# Shaping a nanobody against a PemK/MazF toxin

The target is a type II toxin-antitoxin system PemK/MazF family toxin from Lactobacillaceae: MAKKLYWAYVSFVDQPGGKERPVLYVREDQDSYFVYRLTTKFANKSPQIQKNYFEIIDWQAAGLPQKSCIDRGRINKLPRATTKLRHIGELTTHDIKRLAAFKS

The starting nanobody (VHH) is: QVQLQESGGGLVQPGSSLRLSCAASGFTFGLYAMHWVRQAPGKGPEWVSIIQTFFGVKNYATSVKGRFSISRDNPSKTLYLQMNSLRPEDSAVYYCAREKRDYYDDWESNDIDYRGQGTQVTVSS

Modelled complex:
Amino acid sequence: MAKKLYWAYVSFVDQPGGKERPVLYVREDQDSYFVYRLTTKFANKSPQIQKNYFEIIDWQAAGLPQKSCIDRGRINKLPRATTKLRHIGELTTHDIKRLAAFKS
Amino acid sequence: QVQLQESGGGLVQPGSSLRLSCAASGFTFGLYAMHWVRQAPGKGPEWVSIIQTFFGVKNYATSVKGRFSISRDNPSKTLYLQMNSLRPEDSAVYYCAREKRDYYDDWESNDIDYRGQGTQVTVSS
């Protein structure tokens, strides 16, 4: 069961521009992508928030440019109409097993 | 240490073109969205353009759209701004700027963490 990582580009609604962010793909329907966000600023969060952060150990092998956590506390719904996805890579088997055991 | 060095400015007549360059060092250039920002004397900074890194999406301020073109060359770590049909109101110091990489709660805006010393563009009749 592959766990795929993407760069997501999301356009701003009310102004020119947008944002690129790495995400873990979960699923999609006709109107939306459903993803978990990745974060690099997990150390600056309260312990309550950090409980939801799954650390990716093999981030380099997964194609990420730096150490990252998956924020499992929020699933993000992104509209297909304004979102572009580009494949980064996949979690390693090591991290997939760790993710399956993650309780939060 | 992050360094951004702009060049290519000068004094030109209205209707002329200039190409600005920004040499980057001290960071992995291809991982950062890059901006051009300008500032005329006595005025606040004005955002000009952005180029994204992975999707290559480009956006422009309304005042320059259709006249300016942003581009980048990741192997040479260089950002460009092609400025065509220059007008006196384009006169400013132009700065190359790096967008802060933050994978967290920043869907609403683009934060800049470094800019260069700038290059002067003067358009006068």
């Amino acid at each position: 069961m592959a766990k795929k990582l993407y760069w997501a580009y999301v356009s701003f609604v009310d102004q020119p521009g947008g944002k690129e962010r790495p995400v873990l793909y979960v699923r999609e329907d006709q109107d939306s992508y459903f993803v978990y966000r990745l974060t690099t600023k997990f150390a600056n969060k309260s312990p309550q928030i950090q409980k939801n952060y799954f650390e990716i150990i093999d981030w380099q092998a997964a194609g990420l440019p730096q150490k990252s956590c998956i924020d499992r506390g929020r699933i993000n719904k992104l509209p297909r109409a304004t979102t572009k996805l580009r494949h980064i890579g996949e979690l390693t088997t090591h991290d997939i097993k760790r993710l399956a055991a993650f309780k939060s | 240490q992050v360094q951004l060095q702009e060049s290519g400015g000068g004094l030109v007549q209205p209707g002329s073109s200039l190409r600005l360059s920004c040499a980057a060092s001290g960071f992995t250039f291809g991982l950062y969205a890059m901006h051009w920002v300008r500032q005329a004397p006595g005025k606040g900074p004005e955002w000009v353009s952005i180029i994204q890194t992975f999707f290559g999406v480009k956006n422009y301020a309304t005042s320059v759209k259709g006249r300016f073109s942003i581009s980048r060359d990741n192997p040479s770590k260089t950002l460009y701004l092609q400025m065509n049909s220059l007008r006196p109101e384009d006169s400013a110091v132009y700065y190359c700027a790096r967008e802060k990489r933050d994978y967290y709660d920043d869907w609403e805006s683009n934060d800049i963490d470094y800019r260069g010393q700038g290059t002067q563009v003067t358009v006068s009749s």

The site spans target strands carrying W7, Y9, E20, R21 and R86, and loops carrying T40, K41 and P65. The binder's CDR2 lies around target E20, while its CDR3 reaches toward target R21 and T40. Numbering is sequential along each chain rather than by an antibody scheme.

All structures and binding effects here are computed, not measured. Each step makes replacements in the parent, the best design so far.

## CDR3 and the start of CDR2

Q: The backbone of binder S109 hydrogen-bonds to target K19. What does S109E do?

A: It is predicted to be advantageous, and this variant becomes the parent. E109 has no steady partner, but the pose shifts: binder T53 and G56 gain hydrogen bonds to target E20, while bonds to target G18 and R86 disappear. Any benefit is probably indirect.

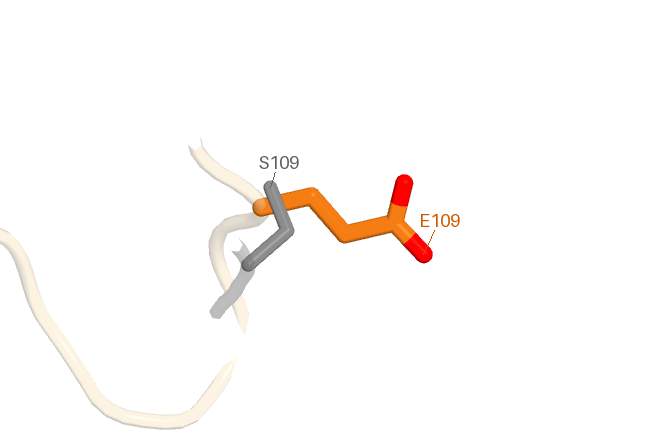
S109E, with the old binder laid onto the new pose, shows the old side chain in gray and the new in orange; target residues, blue in close-ups, are too distant to appear. Throughout, dashed lines are the polar contacts of just the one model drawn; a bond that most other predictions lack is treated as absent in the text.

Q: Binder Y103 rests against target R21, P22 and L38 through T40, hydrogen-bonding to T39, T40 and S68. How does Y103F fare?

A: The replacement is predicted to be damaging. F103 keeps much of the packing in a shifted pose but none of those hydrogen bonds, suggesting that the hydroxyl helps seat the ring.

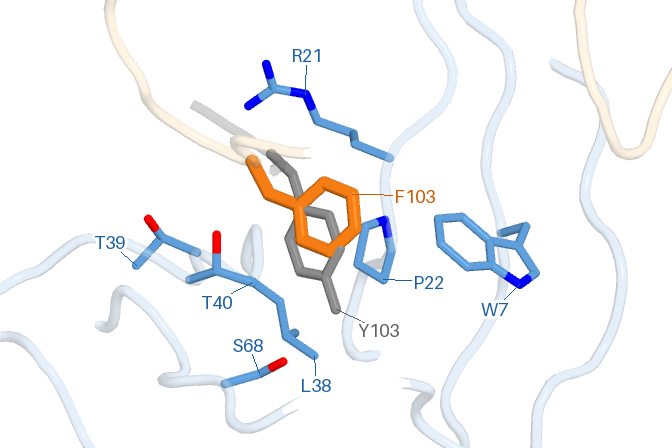
Y103F is shown with target W7, R21, P22, T39, T40 and S68.

Q: Binder Q52 leans on target E20, and binder Y103 bonds to target T39, T40 and S68. What follows from Q52N+Y103I?

A: The pair is predicted to be severely damaging. No reliable pose emerges, and the shorter amide cannot be judged apart from the lost ring.

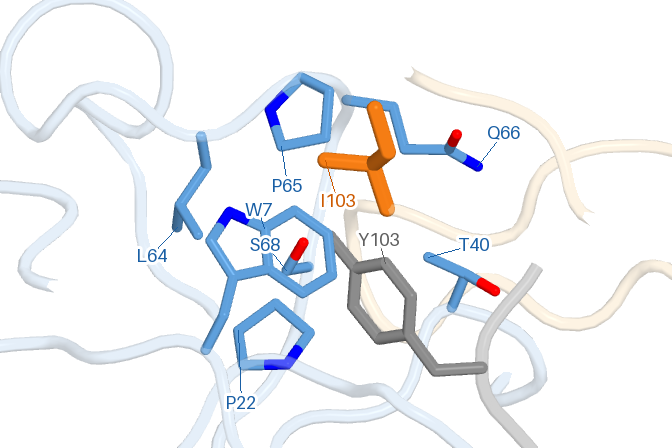
Y103I, overlaid on the parent's pose, appears with target W7, P22, T40 and S68.

Q: What if Q52F alone replaces the glutamine touching target E20?

A: This is predicted to be strongly damaging. The binding arrangement becomes uncertain; a rigid, nonpolar ring may sit badly beside the target's carboxylate.

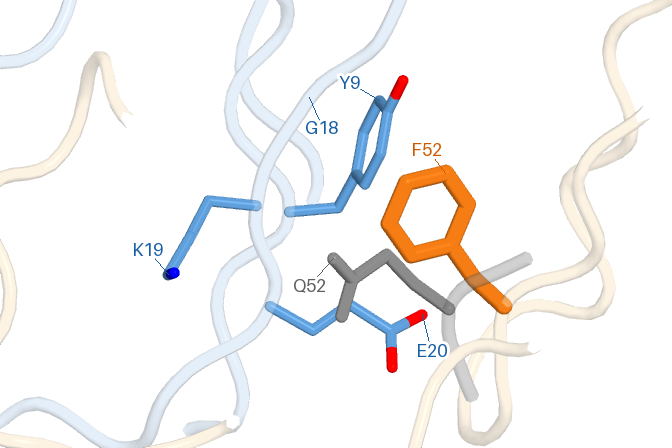
Q52F is shown with target Y9, G18, K19 and E20.

## The middle of CDR3

Q: Binder Y103 contacts target P22 and T40, while binder Y104 lies against target F12, K19 and K41. What does Y103V+Y104S do?

A: It is predicted to be highly damaging, leaving no dependable pose. Two small side chains probably cannot cover the surface the rings did, though neither replacement is isolated.

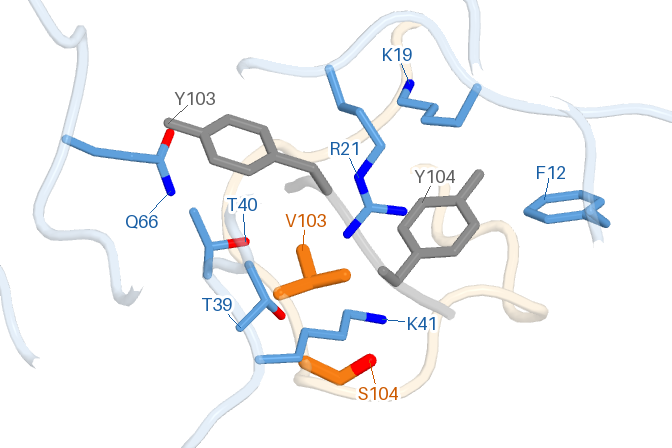
Y103V+Y104S, overlaid on the parent's pose, appears with target F12, K19, R21, T40 and K41.

Q: Binder D102 hydrogen-bonds to target T40 and touches target K41. How does D102A compare?

A: Alanine is predicted to be severely damaging. The complex cannot be placed with confidence, which suggests that aspartate's polar contact helps position the loop.

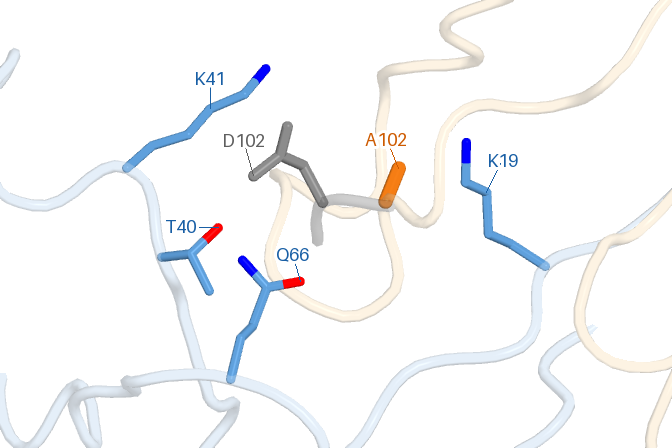
D102A is shown with target K19, T40, K41 and Q66.

Q: Binder D105 forms salt bridges with target R37 and K45, but also lies near the target's negative D71. What is the effect of D105A?

A: The change is predicted to be damaging, and its contacts are uncertain. Losing the salt bridges plausibly costs more than relieving the repulsion gains.

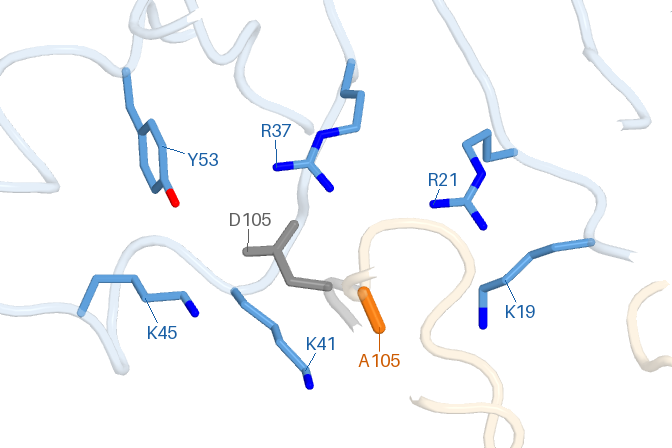
D105A is shown with target R21, R37, K41 and K45.

Q: Y103L puts leucine where tyrosine meets target P22, L38 and S68. What happens?

A: Leucine is predicted to be highly damaging. No convincing pose results, so hydrophobic bulk alone seems insufficient here.

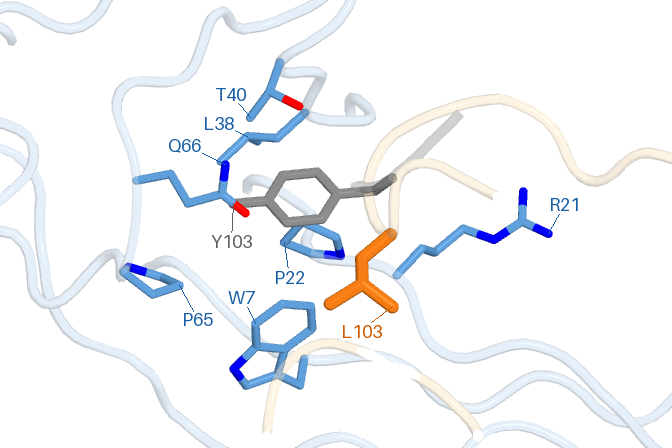
Y103L is shown with target W7, R21, P22, L38 and T40.

Q: Binder E108 pairs with target K45, and binder Y103 lies along target L38 through T40. How does Y103A+E108R fare?

A: Together they are predicted to be strongly damaging, with no trustworthy placement. Removing the ring could be responsible, as could putting a positive charge near a lysine.

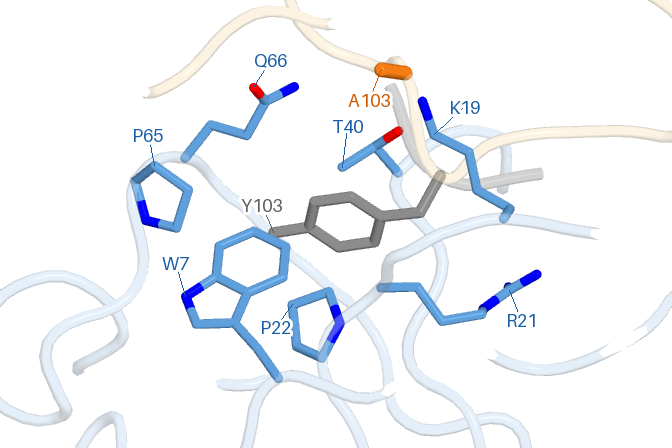
Y103A, overlaid on the parent's pose, appears with target W7, R21, P22 and T40.

Q: Y103Q offers an amide where tyrosine packs and hydrogen-bonds around target T40 and S68. What is the result?

A: Glutamine is predicted to be severely damaging, and the pose is unresolved. Taken with phenylalanine and leucine, this suggests that the site favors a ring and a polar tip together.

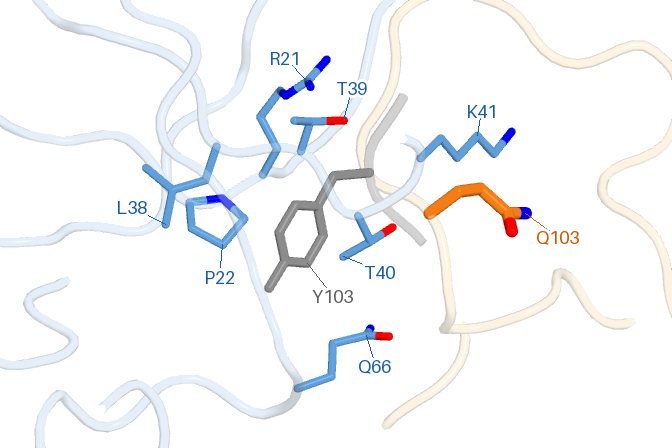
Y103Q is shown with target R21, P22, L38, T39 and T40.

## The CDR2 turn

Q: Binder F54 rests against target W7 and R86, its backbone bonded to target E20. What does F54E do?

A: It is predicted to be strongly advantageous and is carried forward. E54 keeps the W7 and E20 contacts and adds a salt bridge and a backbone hydrogen bond to R86. Charge pairing probably helps, as may new hydrogen bonds from binder Q52 and V57 to target E20.

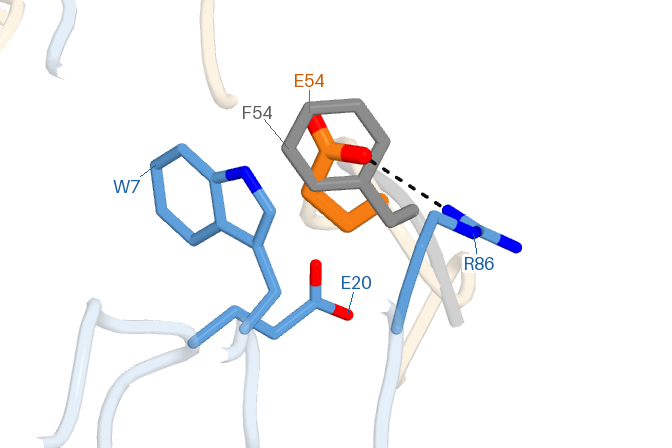
F54E is shown with target W7, E20 and R86.

Q: Binder G56 and V57 both bond to target E20 through their backbones, and V57 also touches target Y9. How does G56S+V57M compare?

A: This pair is predicted to be highly damaging and yields no reliable pose. The turn may need glycine's backbone freedom, valine's compactness or both.

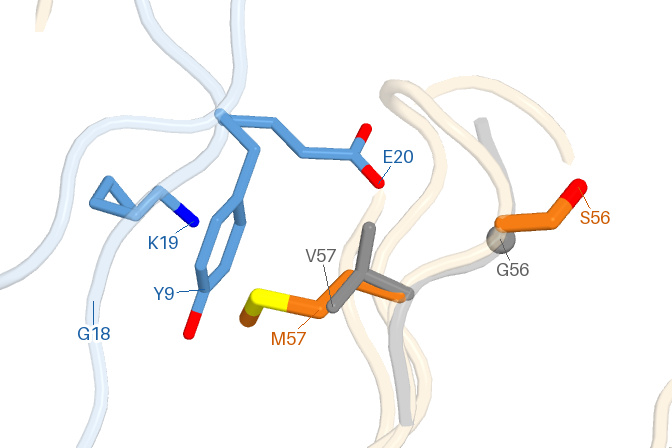
G56S+V57M, overlaid on the parent's pose, appears with target Y9, G18, K19 and E20.

## The acidic stretch of CDR3 and positions in both loops

Q: Binder D105 now pairs with target R21 and R37, while binder D106 only grazes target F12, Q15 and K41. What follows from D105V+D106I?

A: The combination is predicted to be severely damaging. Its contacts cannot be assigned, but hydrophobic side chains would leave the arginines without their acidic partner, consistent with D105A.

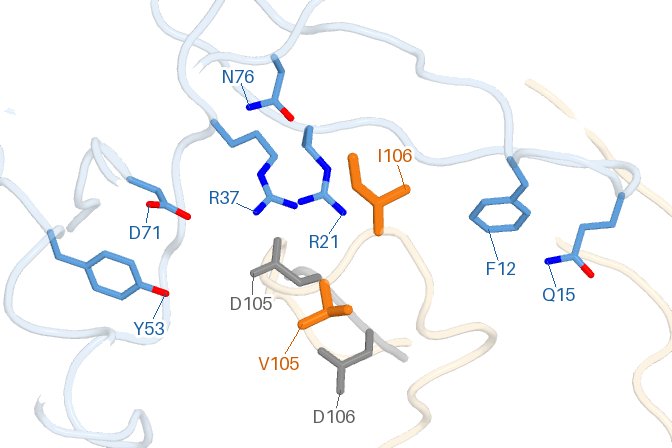
D105V+D106I is shown with target F12, Q15, R21, R37 and D71.

Q: Binder E54 has a salt bridge to target R86, and binder D106 skims target F12, Q15 and K41. What does E54Y+D106E do?

A: It is predicted to be advantageous, and both replacements enter the parent. Y54 gives up the salt bridge and lies against target W7 and R86, while E106 remains peripheral. Binder F55 gains contact with target L85, and binder Y103 with target W7. Better packing may explain the gain, but neither replacement can take sole credit.

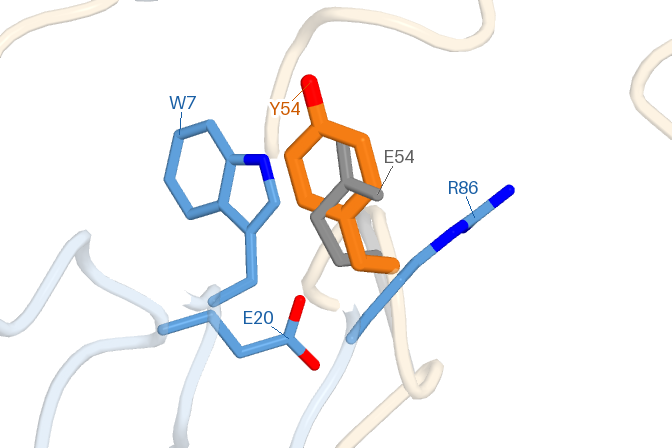
E54Y is shown with target W7, E20 and R86.

Q: Binder V57 touches target Y9 and bonds to target E20, while binder E106 brushes target F12, Q15 and K41. How does V57I+E106D fare?

A: Though chemically conservative, the pair is predicted to be strongly damaging. The pose shifts, I57 touches target Y9 and K84, and binder positions 56 and 57 lose their backbone bonds to E20. D106 makes only faint contact with target K19, R21 and R37. Isoleucine may displace the turn, although E106D could contribute.

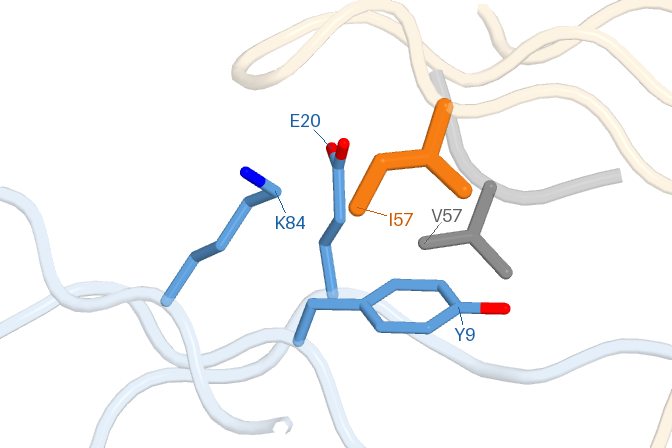
V57I is shown with target Y9, E20 and K84.

Q: Binder Y103 now touches target W7 alongside its bonds to T39, T40 and S68, and binder E106 grazes target K41. What is the effect of Y103F+E106D?

A: These replacements are predicted to be highly damaging, leaving the pose uncertain. The missing hydroxyl probably matters, as it seemed to earlier, but the parent has changed, so the larger penalty cannot be pinned on E106D.

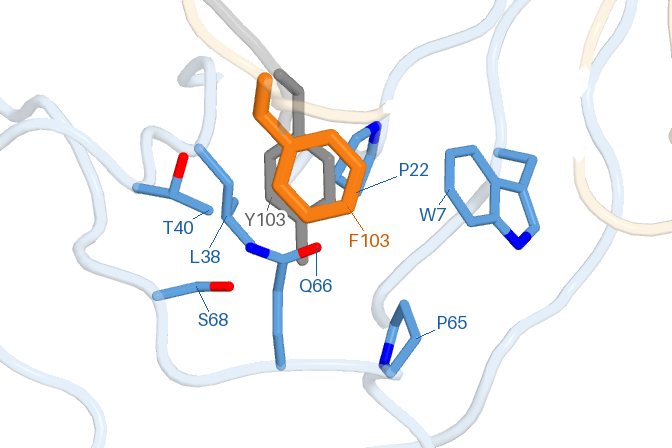
Y103F is shown with target W7, P22, L38, T40 and S68.

## The whole interface

The best design carries F54Y+D106E+S109E relative to the start, a combination predicted to be strongly advantageous, with a confidently modelled interface: QVQLQESGGGLVQPGSSLRLSCAASGFTFGLYAMHWVRQAPGKGPEWVSIIQTYFGVKNYATSVKGRFSISRDNPSKTLYLQMNSLRPEDSAVYYCAREKRDYYDEWEENDIDYRGQGTQVTVSS

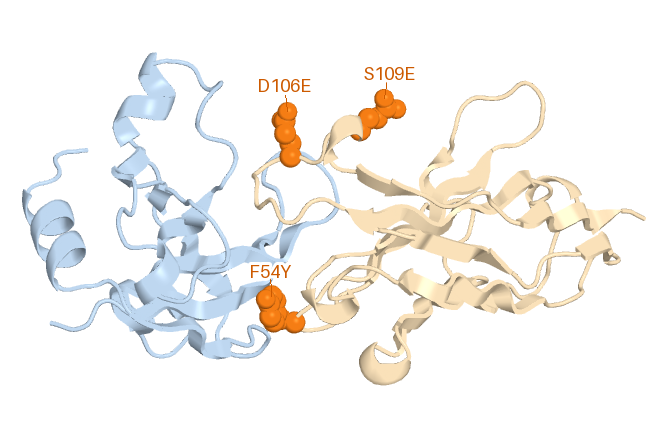
The final complex shows the target in pale blue and the binder in pale orange, with side chains that differ from the start as orange spheres.

In CDR2, the predictions favor a turn whose backbone, from binder T53 through V57, surrounds target E20 with hydrogen bonds. They favor keeping binder Q52, G56 and V57, with the ring of F55 against target W7 and K84 through R86. Binder position 54 accepts glutamate or tyrosine, perhaps because each offers a polar end near target R86.

In CDR3, they favor tyrosine at binder position 103, with both its ring and its hydroxyl. Around it, binder D102 bonds to target T40 and Q66, binder Y104 covers target F12, K19 and K41, and binder D105 pairs with target R21 and R37. Glutamates at binder positions 106 and 109 belong to the best design, though direct contacts do not explain their value.

The predictions argue against replacing Y103, stripping acidic side chains from CDR3, or adding bulk at binder positions 52, 56 and 57, although the last two are changed only in combinations.